A tryptophan on a strand of a cupin type-2 domain-containing protein from Nitratiruptor stands out in this binding site, among leucines, valines, tyrosines and charged residues. The binder is an 80-residue minibinder that meets the site with two helices and nearby loops. All structures and outcomes here are computed predictions, and none has been confirmed by experiment.

Target sequence: MNLFEYELPKEDETFTTLYKRGSLEIVRIVSASLKEEKKFCDERDEWVVLLQGEATLRMREEVFCLKAGDTLVIPANTPHTLTSVSKGALWLAVHYDPKKCE

Starting binder sequence: GSGSGPPFASPERQARALREVAAFLAMIARNLVRSGDMSEEEATELAFDVFDFLAENIFPDLSPEQREEARRLLERALRQ

A model of the two together, with the target as the first chain:
Amino acid sequence: MNLFEYELPKEDETFTTLYKRGSLEIVRIVSASLKEEKKFCDERDEWVVLLQGEATLRMREEVFCLKAGDTLVIPANTPHTLTSVSKGALWLAVHYDPKKCE
Amino acid sequence: GSGSGPPFASPERQARALREVAAFLAMIARNLVRSGDMSEEEATELAFDVFDFLAENIFPDLSPEQREEARRLLERALRQ
Repeated sequence: MNLFEYELPKEDETFTTLYKRGSLEIVRIVSASLKEEKKFCDERDEWVVLLQGEATLRMREEVFCLKAGDTLVIPANTPHTLTSVSKGALWLAVHYDPKKCE
Repeated sequence: GSGSGPPFASPERQARALREVAAFLAMIARNLVRSGDMSEEEATELAFDVFDFLAENIFPDLSPEQREEARRLLERALRQ
């Protein structure tokens, strides 16, 4: 699969799972233009890299201005807000679910 | 200015991101072993499989030296 060949979503994001095994998942994310700030909170730990474009994200009381190549670790159950993003921004995320079923 | 192409992350920034994800993968592997989800051998194999996938498909422009440097960091982090 060519990770750099994708359709631009009409709105919000397109998530494409690239790898999944047990508690670990790798996704490609393509962002549309934002019309309003968007809030996220995931039960999983996340490492994310912005591969193309620019974005601004607010987490707790900090603002992160991301440009291509920048990374961020978002701990599980940590609310964060996407406040701006380039149309067609390309992200890669690695999710780890610390919570598991027996 | 002039002549700027579409900005994919520079090779330098890609190399830094690969080293950072190596540290993150090591932490995941330890957590998977500690939680009982995987044996140490399985978690190590998973970490390298994911690392190699990222290095080959997400960061294809890195030199062999840059890739090897990040891989050695992963190896060290997994052992300790």

Every edit is made to the binder, and each design is compared with the best design so far.

## Design 1

What follows from R to K at position 13, A to E at position 17 and L to Y at position 25, all in the first helix?

Result: The combination is predicted to be very harmful, leaving no reliable binding pose. Originally, binder R13 forms a salt bridge with target D70, A17 rests against target W47, and L25 only grazes target L24. Glutamate may fit poorly beside the tryptophan, but no edit is tested alone.

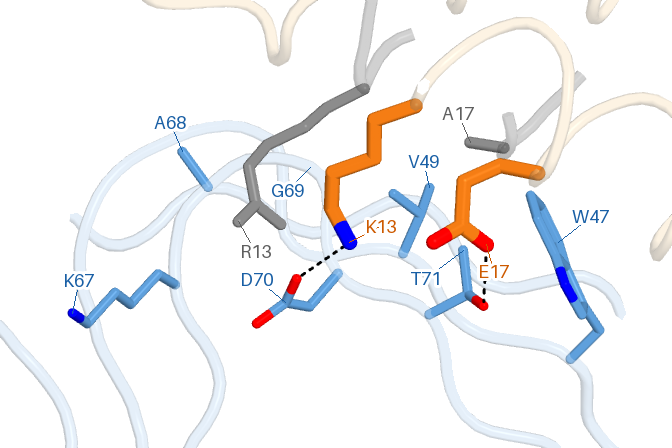
A to E at position 17 and R to K at position 13 near target W47 and D70, with old side chains gray, new ones orange and target residues blue. Each close-up shows one of several predicted models, with close polar atoms joined by dashes; some don't hold up in repeat predictions, and the text doesn't count them.

## Design 2

How does the binder fare with S to A at position 35, in the first helix, and F to H at loop position 59?

Result: This pair is predicted to be harmful. Position 35 has no steady contact either way, while position 59 trades a light touch on target L51 for one on F4. Binder F8 loses target L51 and binder F24 gains V73, shifts that do not clearly explain the decline.

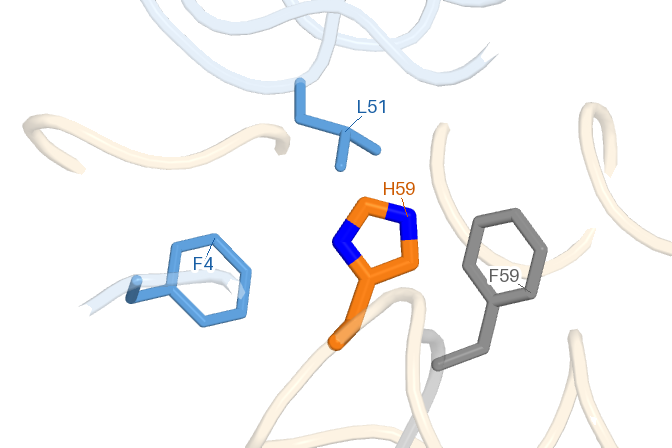
F to H at position 59, with target F4 and L51.

## Design 3

What happens in the first helix with A to K at position 17 and I to F at position 28?

Result: Together they are predicted to be very harmful, and the model cannot place the binder with confidence. Binder A17 had lain against target W47, and I28 against L24 and Y96. Either larger side chain could crowd the helix off the surface.

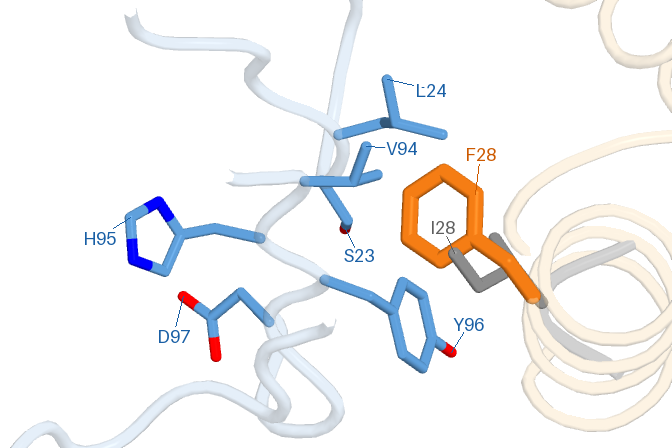
I to F at position 28, laid onto the earlier pose, near target L24, V94 and Y96.

## Design 4

What comes of F to W at loop position 8, R to F at position 16 in the first helix and F to L at position 53 in the second?

Result: The set is predicted to be harmful. Binder W8 keeps target F4 and L51, exchanging Q52 for V49 and G69, while neighboring A9 loses its backbone hydrogen bond to L51. Position 16 gives up a salt bridge with target D70, and position 53 its packing on L18. Any of these losses could matter.

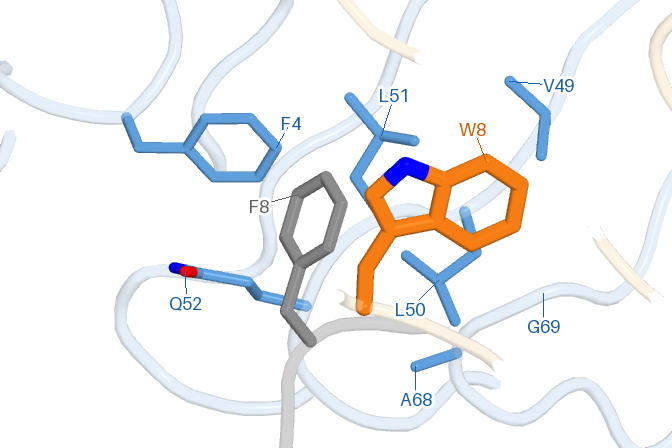
F to W at position 8, with target F4, V49, L51 and G69.

## Design 5

What does V to I at position 50, in the second helix, do?

Result: The edit is predicted to be harmless, with no clear gain, and is not kept. Isoleucine retains valine's contacts with target Y19 and L24 and also reaches I26. This hydrophobic patch apparently accepts an extra carbon without rewarding it.

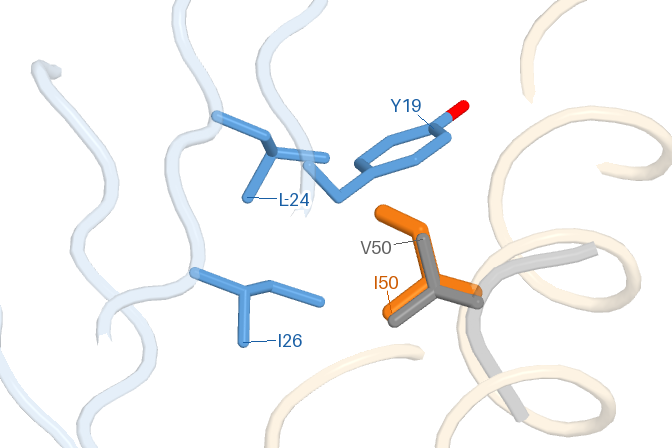
V to I at position 50, with target Y19, L24 and I26.

## Design 6

How do S to W at position 35 and D to W at position 37, where the first helix gives way to a loop, turn out?

Result: The prediction is that they are very harmful, with no dependable pose remaining. Binder S35 had no lasting contact, and D37 only brushed target S23 and K100. Such bulky rings may suit this polar edge poorly or disturb the binder's turn.

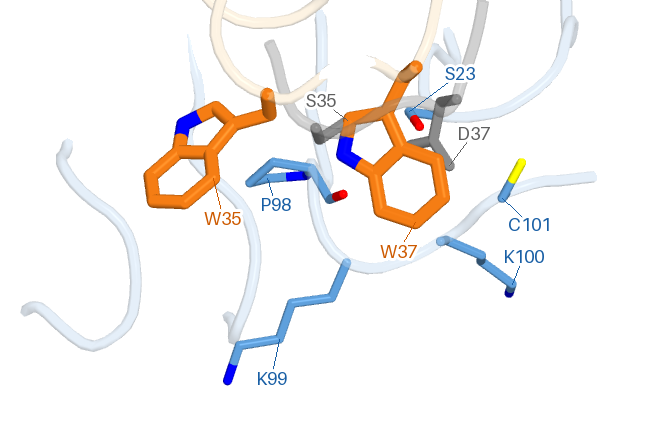
D to W at position 37 and S to W at position 35, near target S23, P98 and K100.

## Design 7

What is the effect of D to P at position 49, in the second helix?

Result: This single edit is predicted to be very harmful. Aspartate's light contacts with target Y19 and R21 vanish, and binder L46 also leaves R21. Proline lacks the backbone hydrogen that a helix needs for hydrogen bonding, so a distorted helix is the likely cause.

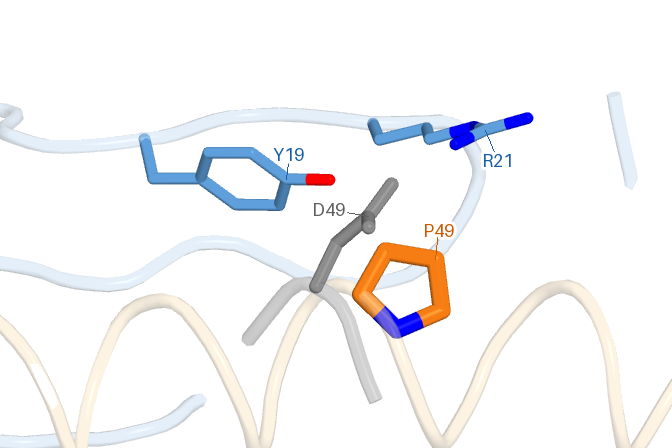
D to P at position 49, with target Y19 and R21.

## Design 8

What follows from F to L at loop position 8, with A to Y at position 17 and I to Y at position 28 in the first helix?

Result: These edits are predicted to be very harmful, and no trustworthy pose emerges. They shrink binder F8, which lay against target F4, L51 and Q52, and add rings where the helix met W47, L24 and Y96. As in design 3, crowding is plausible but unproven.

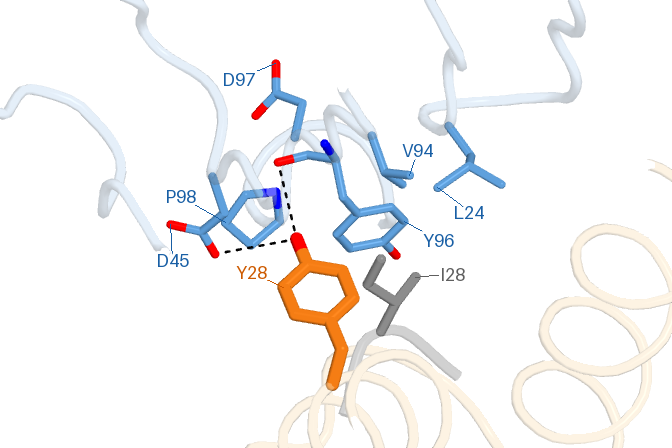
I to Y at position 28, near target L24, V94 and Y96.

## Design 9

How does the first helix respond to V to M at position 21 and I to L at position 28?

Result: The two are predicted to be harmful. Binder M21 loses valine's contact with target W47, and L28 merely skims V94 where isoleucine met L24 and Y96. Contacts from binder A9, R13 and E20 also drop away. Both replacements are hydrophobic, which suggests that shape matters here.

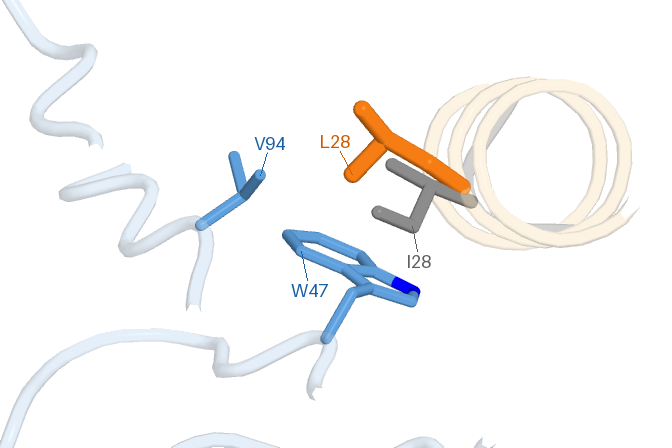
I to L at position 28, with the old binder laid onto the new pose, near target W47 and V94.

## Design 10

What happens with V to A at position 21 in the first helix, D to K at loop position 37 and I to V at position 58 in the second helix?

Result: The combination is predicted to be helpful and becomes the best design so far. Binder A21 still meets target W47, and V58 keeps L3, L51 and L92. Binder K37, unlike the loosely touching aspartate, hydrogen bonds to the backbone of target P98 and K100 and lies against E102. Binder F24 gains target V73, and L54 gains V94. Smaller side chains may let the helices settle while lysine anchors the loop, though the credit cannot be divided.

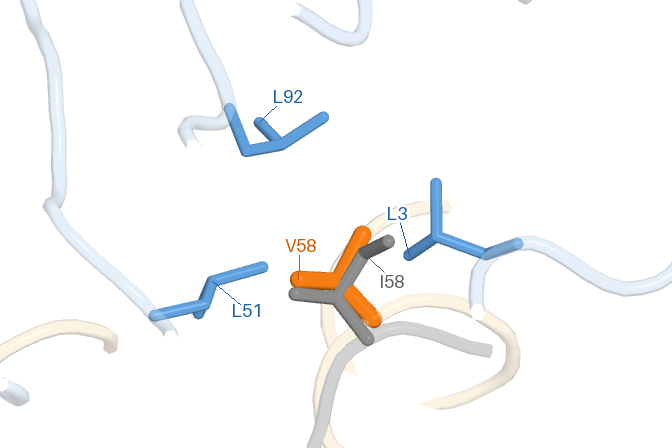
I to V at position 58, with target L3, L51 and L92.

## Design 11

What comes of P to T at position 6 and F to Q at position 59, both in loops?

Result: This pair is predicted to be very harmful. In the best design so far, binder P6 sits against target Q52 and G53, with a backbone hydrogen bond to Q52, and F59 packs against L51. Threonine barely reaches Q52, glutamine makes no steady contact, and binder V58 loses target L3. With design 2, this hints that position 59 prefers a hydrophobic ring.

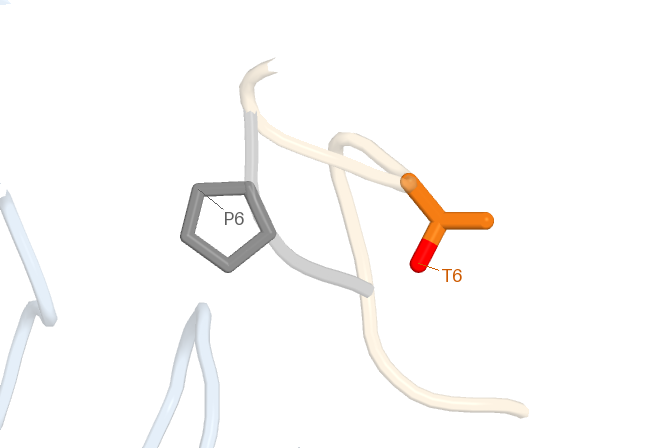
P to T at position 6, with the old binder laid onto the new pose and no target residue close enough to draw.

## Design 12

What does N to D at position 31, in the first helix, do?

Result: On its own, the edit is predicted to be helpful, giving a new best design so far. Asparagine only grazes target Y96 in design 10, whereas aspartate packs against it and forms a hydrogen bond. A carboxylate is a good acceptor for a tyrosine hydroxyl, which probably explains the gain.

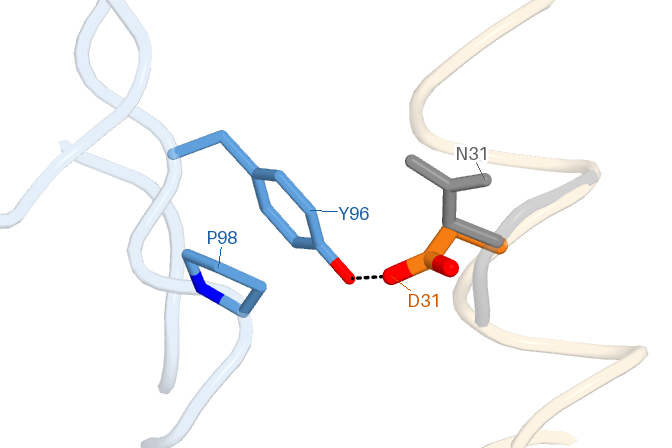
N to D at position 31, with target Y96 and P98.

## Design 13

How does the binder fare with D to W at position 31 in the first helix, plus L to E at position 46 and N to W at position 57 in the second?

Result: As a group, they are predicted to be very harmful. Binder W31 touches target Y96 without the hydrogen bond. Binder E46 keeps target R21, adds L24 and hydrogen bonds to S23, while position 57 stays peripheral. Binder I28 loses target L24, and L32 and M38 lose E102, so the losses seem to outweigh the new bonds.

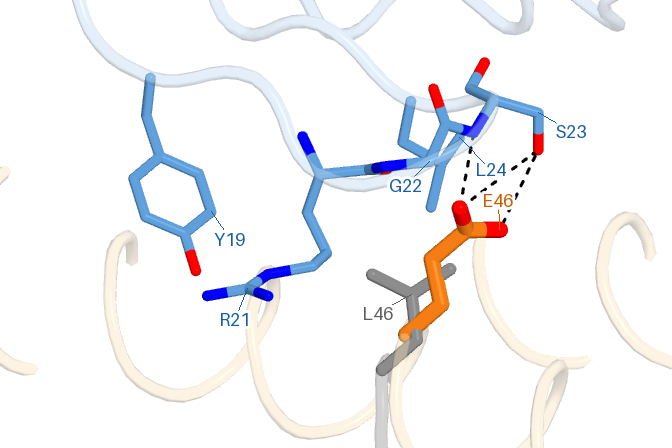
L to E at position 46, with target R21, S23 and L24.

## Design 14

What is the effect of P to S at position 6 and P to G at position 7, in the opening loop?

Result: These edits are predicted to be harmless, but bring no clear benefit and are set aside. Position 6 goes from packing on target Q52 and G53 to brushing Q52, and position 7 keeps its faint contacts. Binder L32 and M38 lose target E102. The prolines appear dispensable, casting more suspicion on position 59 in design 11.

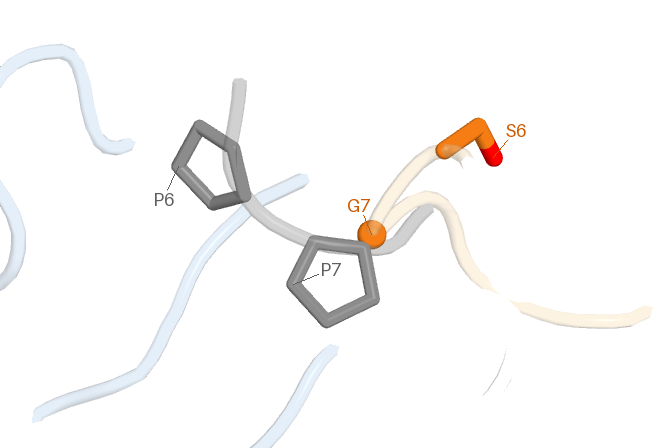
P to S at position 6 and P to G at position 7, with the old binder laid onto the new pose and no target residue close enough to draw.

## Design 15

What happens with F to M at position 24, in the first helix?

Result: The swap is predicted to be harmful. Phenylalanine spans target D45, E46, W47 and V94, while methionine holds only W47 and V94. A broad, flat ring probably covers these strands better than a thin, flexible chain.

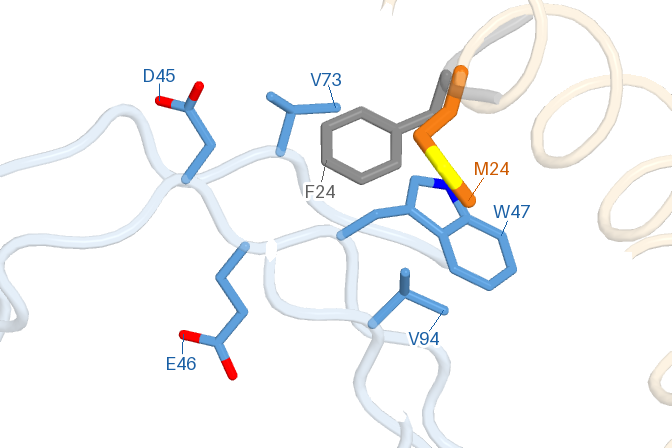
F to M at position 24, with target D45, E46, W47 and V94.

## Design 16

What follows from P to E at loop position 6, with R to A at position 13 and D to L at position 31 in the first helix?

Result: The set is predicted to be very harmful, leaving the binder's placement uncertain. Binder P6 had rested on target Q52 and G53. Alanine cannot reproduce R13's salt bridge to target D70 or its hydrogen bond to the A68 backbone, and leucine cannot hydrogen bond to Y96. Those polar losses are plausible causes.

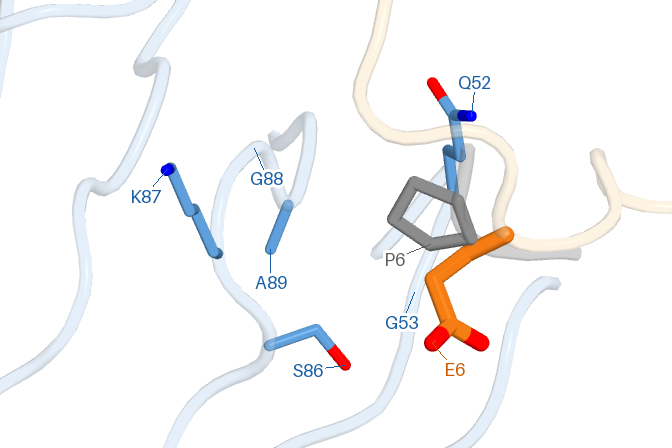
P to E at position 6, near target Q52, G53 and K87.

## Design 17

How do P to K at loop position 7, A to Q at position 17 in the first helix and L to F at position 46 in the second turn out?

Result: Jointly they are predicted to be very harmful, and no convincing pose is found. Beforehand, binder P7 touches the target lightly, L46 lies against target R21, and A17 sits just within reach of W47, V49, G69 and T71. Every enlargement of A17 so far accompanies a lost pose, suggesting little room there, though other edits always come with it.

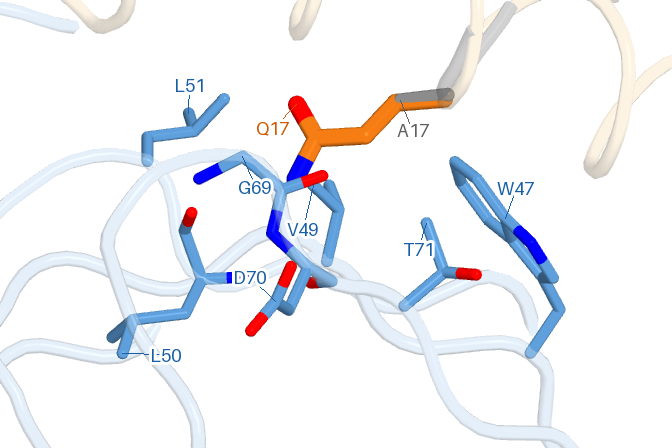
A to Q at position 17, laid onto the earlier pose, near target W47, V49, G69 and T71.

## Design 18

What comes of F to W at loop position 8, D to E at position 31 in the first helix and L to F at position 54 in the second?

Result: The combination is predicted to be very harmful. Binder W8 adds target A68, and F54 meets I26, W47, L92 and V94 where leucine only brushed L92. However, binder E31 loses the hydrogen bond to target Y96, F53 leaves I26, and M38 moves from E102 to R21. Glutamate may be too long, or the larger rings may displace their neighbors.

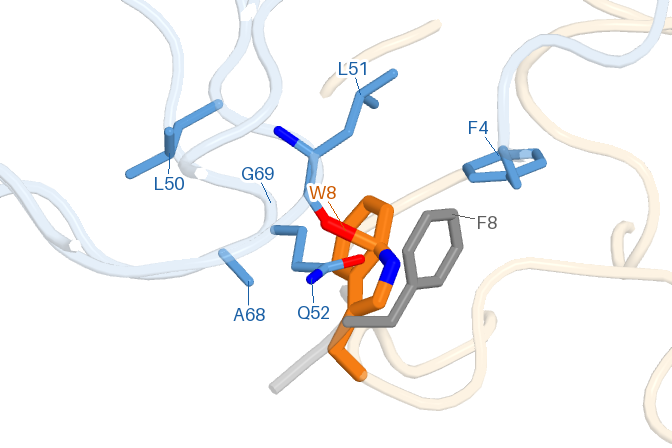
F to W at position 8, with target F4, L51, Q52 and A68.

## Design 19

What happens with G to S at loop position 5 and V to A at position 50, in the second helix?

Result: This pair is predicted to be helpful and is kept. Position 5 has no steady contact before or after. Binder A50 retains target L24 but releases Y19 and I26, while neighboring D49 now packs against Y19 and hydrogen bonds to it. The opening loop gains target G69 and loses packing on Q52 and A68. Alanine may make room for the D49 bond, although serine's part is not separately tested.

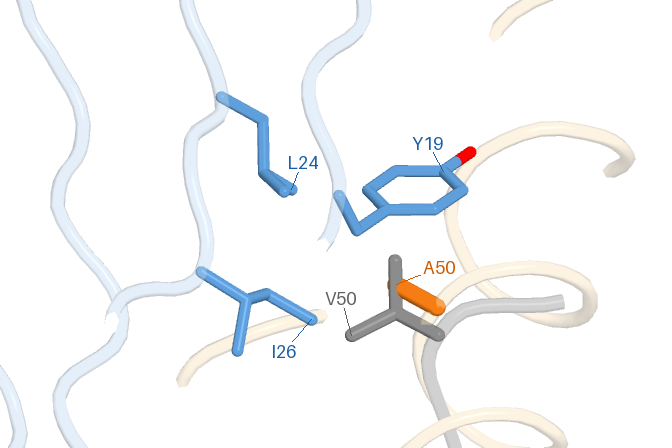
V to A at position 50, with target Y19, L24 and I26.

## What the target wants

Design 19 is the best overall, carrying the edits of designs 10, 12 and 19. Its interface is modelled with confidence and predicted to be far better than the starting one.

Final binder sequence: GSGSSPPFASPERQARALREAAAFLAMIARDLVRSGKMSEEEATELAFDAFDFLAENVFPDLSPEQREEARRLLERALRQ

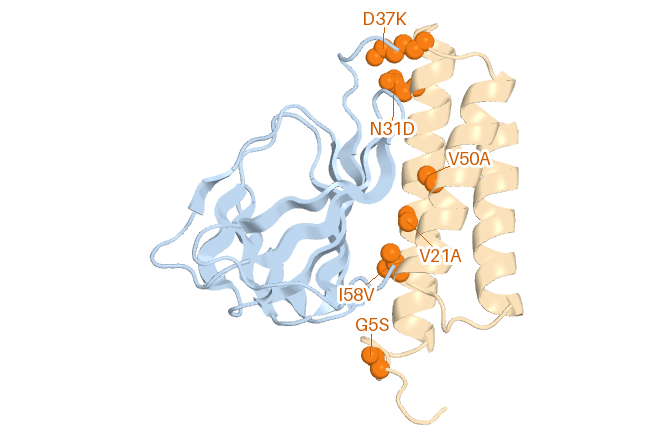
The final complex, with the target pale blue, the binder pale orange and side chains that differ from the start as orange spheres.

The predictions favor a closely fitted hydrophobic center. Binder F24 supplies a broad ring across target D45, E46, W47, V73 and V94, and the branched I28 meets L24 and Y96. Binder F8 and V58 cover the area around target L51, while L46, F53 and L54 line the strands bearing Y19, L24 and I26. Small side chains appear to suit binder positions 17, 21 and 50, though that evidence comes from combined edits and position 50 also tolerates isoleucine.

Around this center, the predictions favor well-placed polar groups, most clearly the short carboxylate of binder D31 at target Y96. Binder R13 pairs with target D70, E20 with T71, K37 with the backbone of P98 and K100, E45 with R21, and D49 with Y19.

They disfavor proline at binder position 49 and methionine in place of F24. Less certainly, they argue against bulk at positions 17, 21, 35 and 54, rings at 28 and 37, polar replacements for F59, and anything at 31 that gives up the hydrogen bond to the target's tyrosine.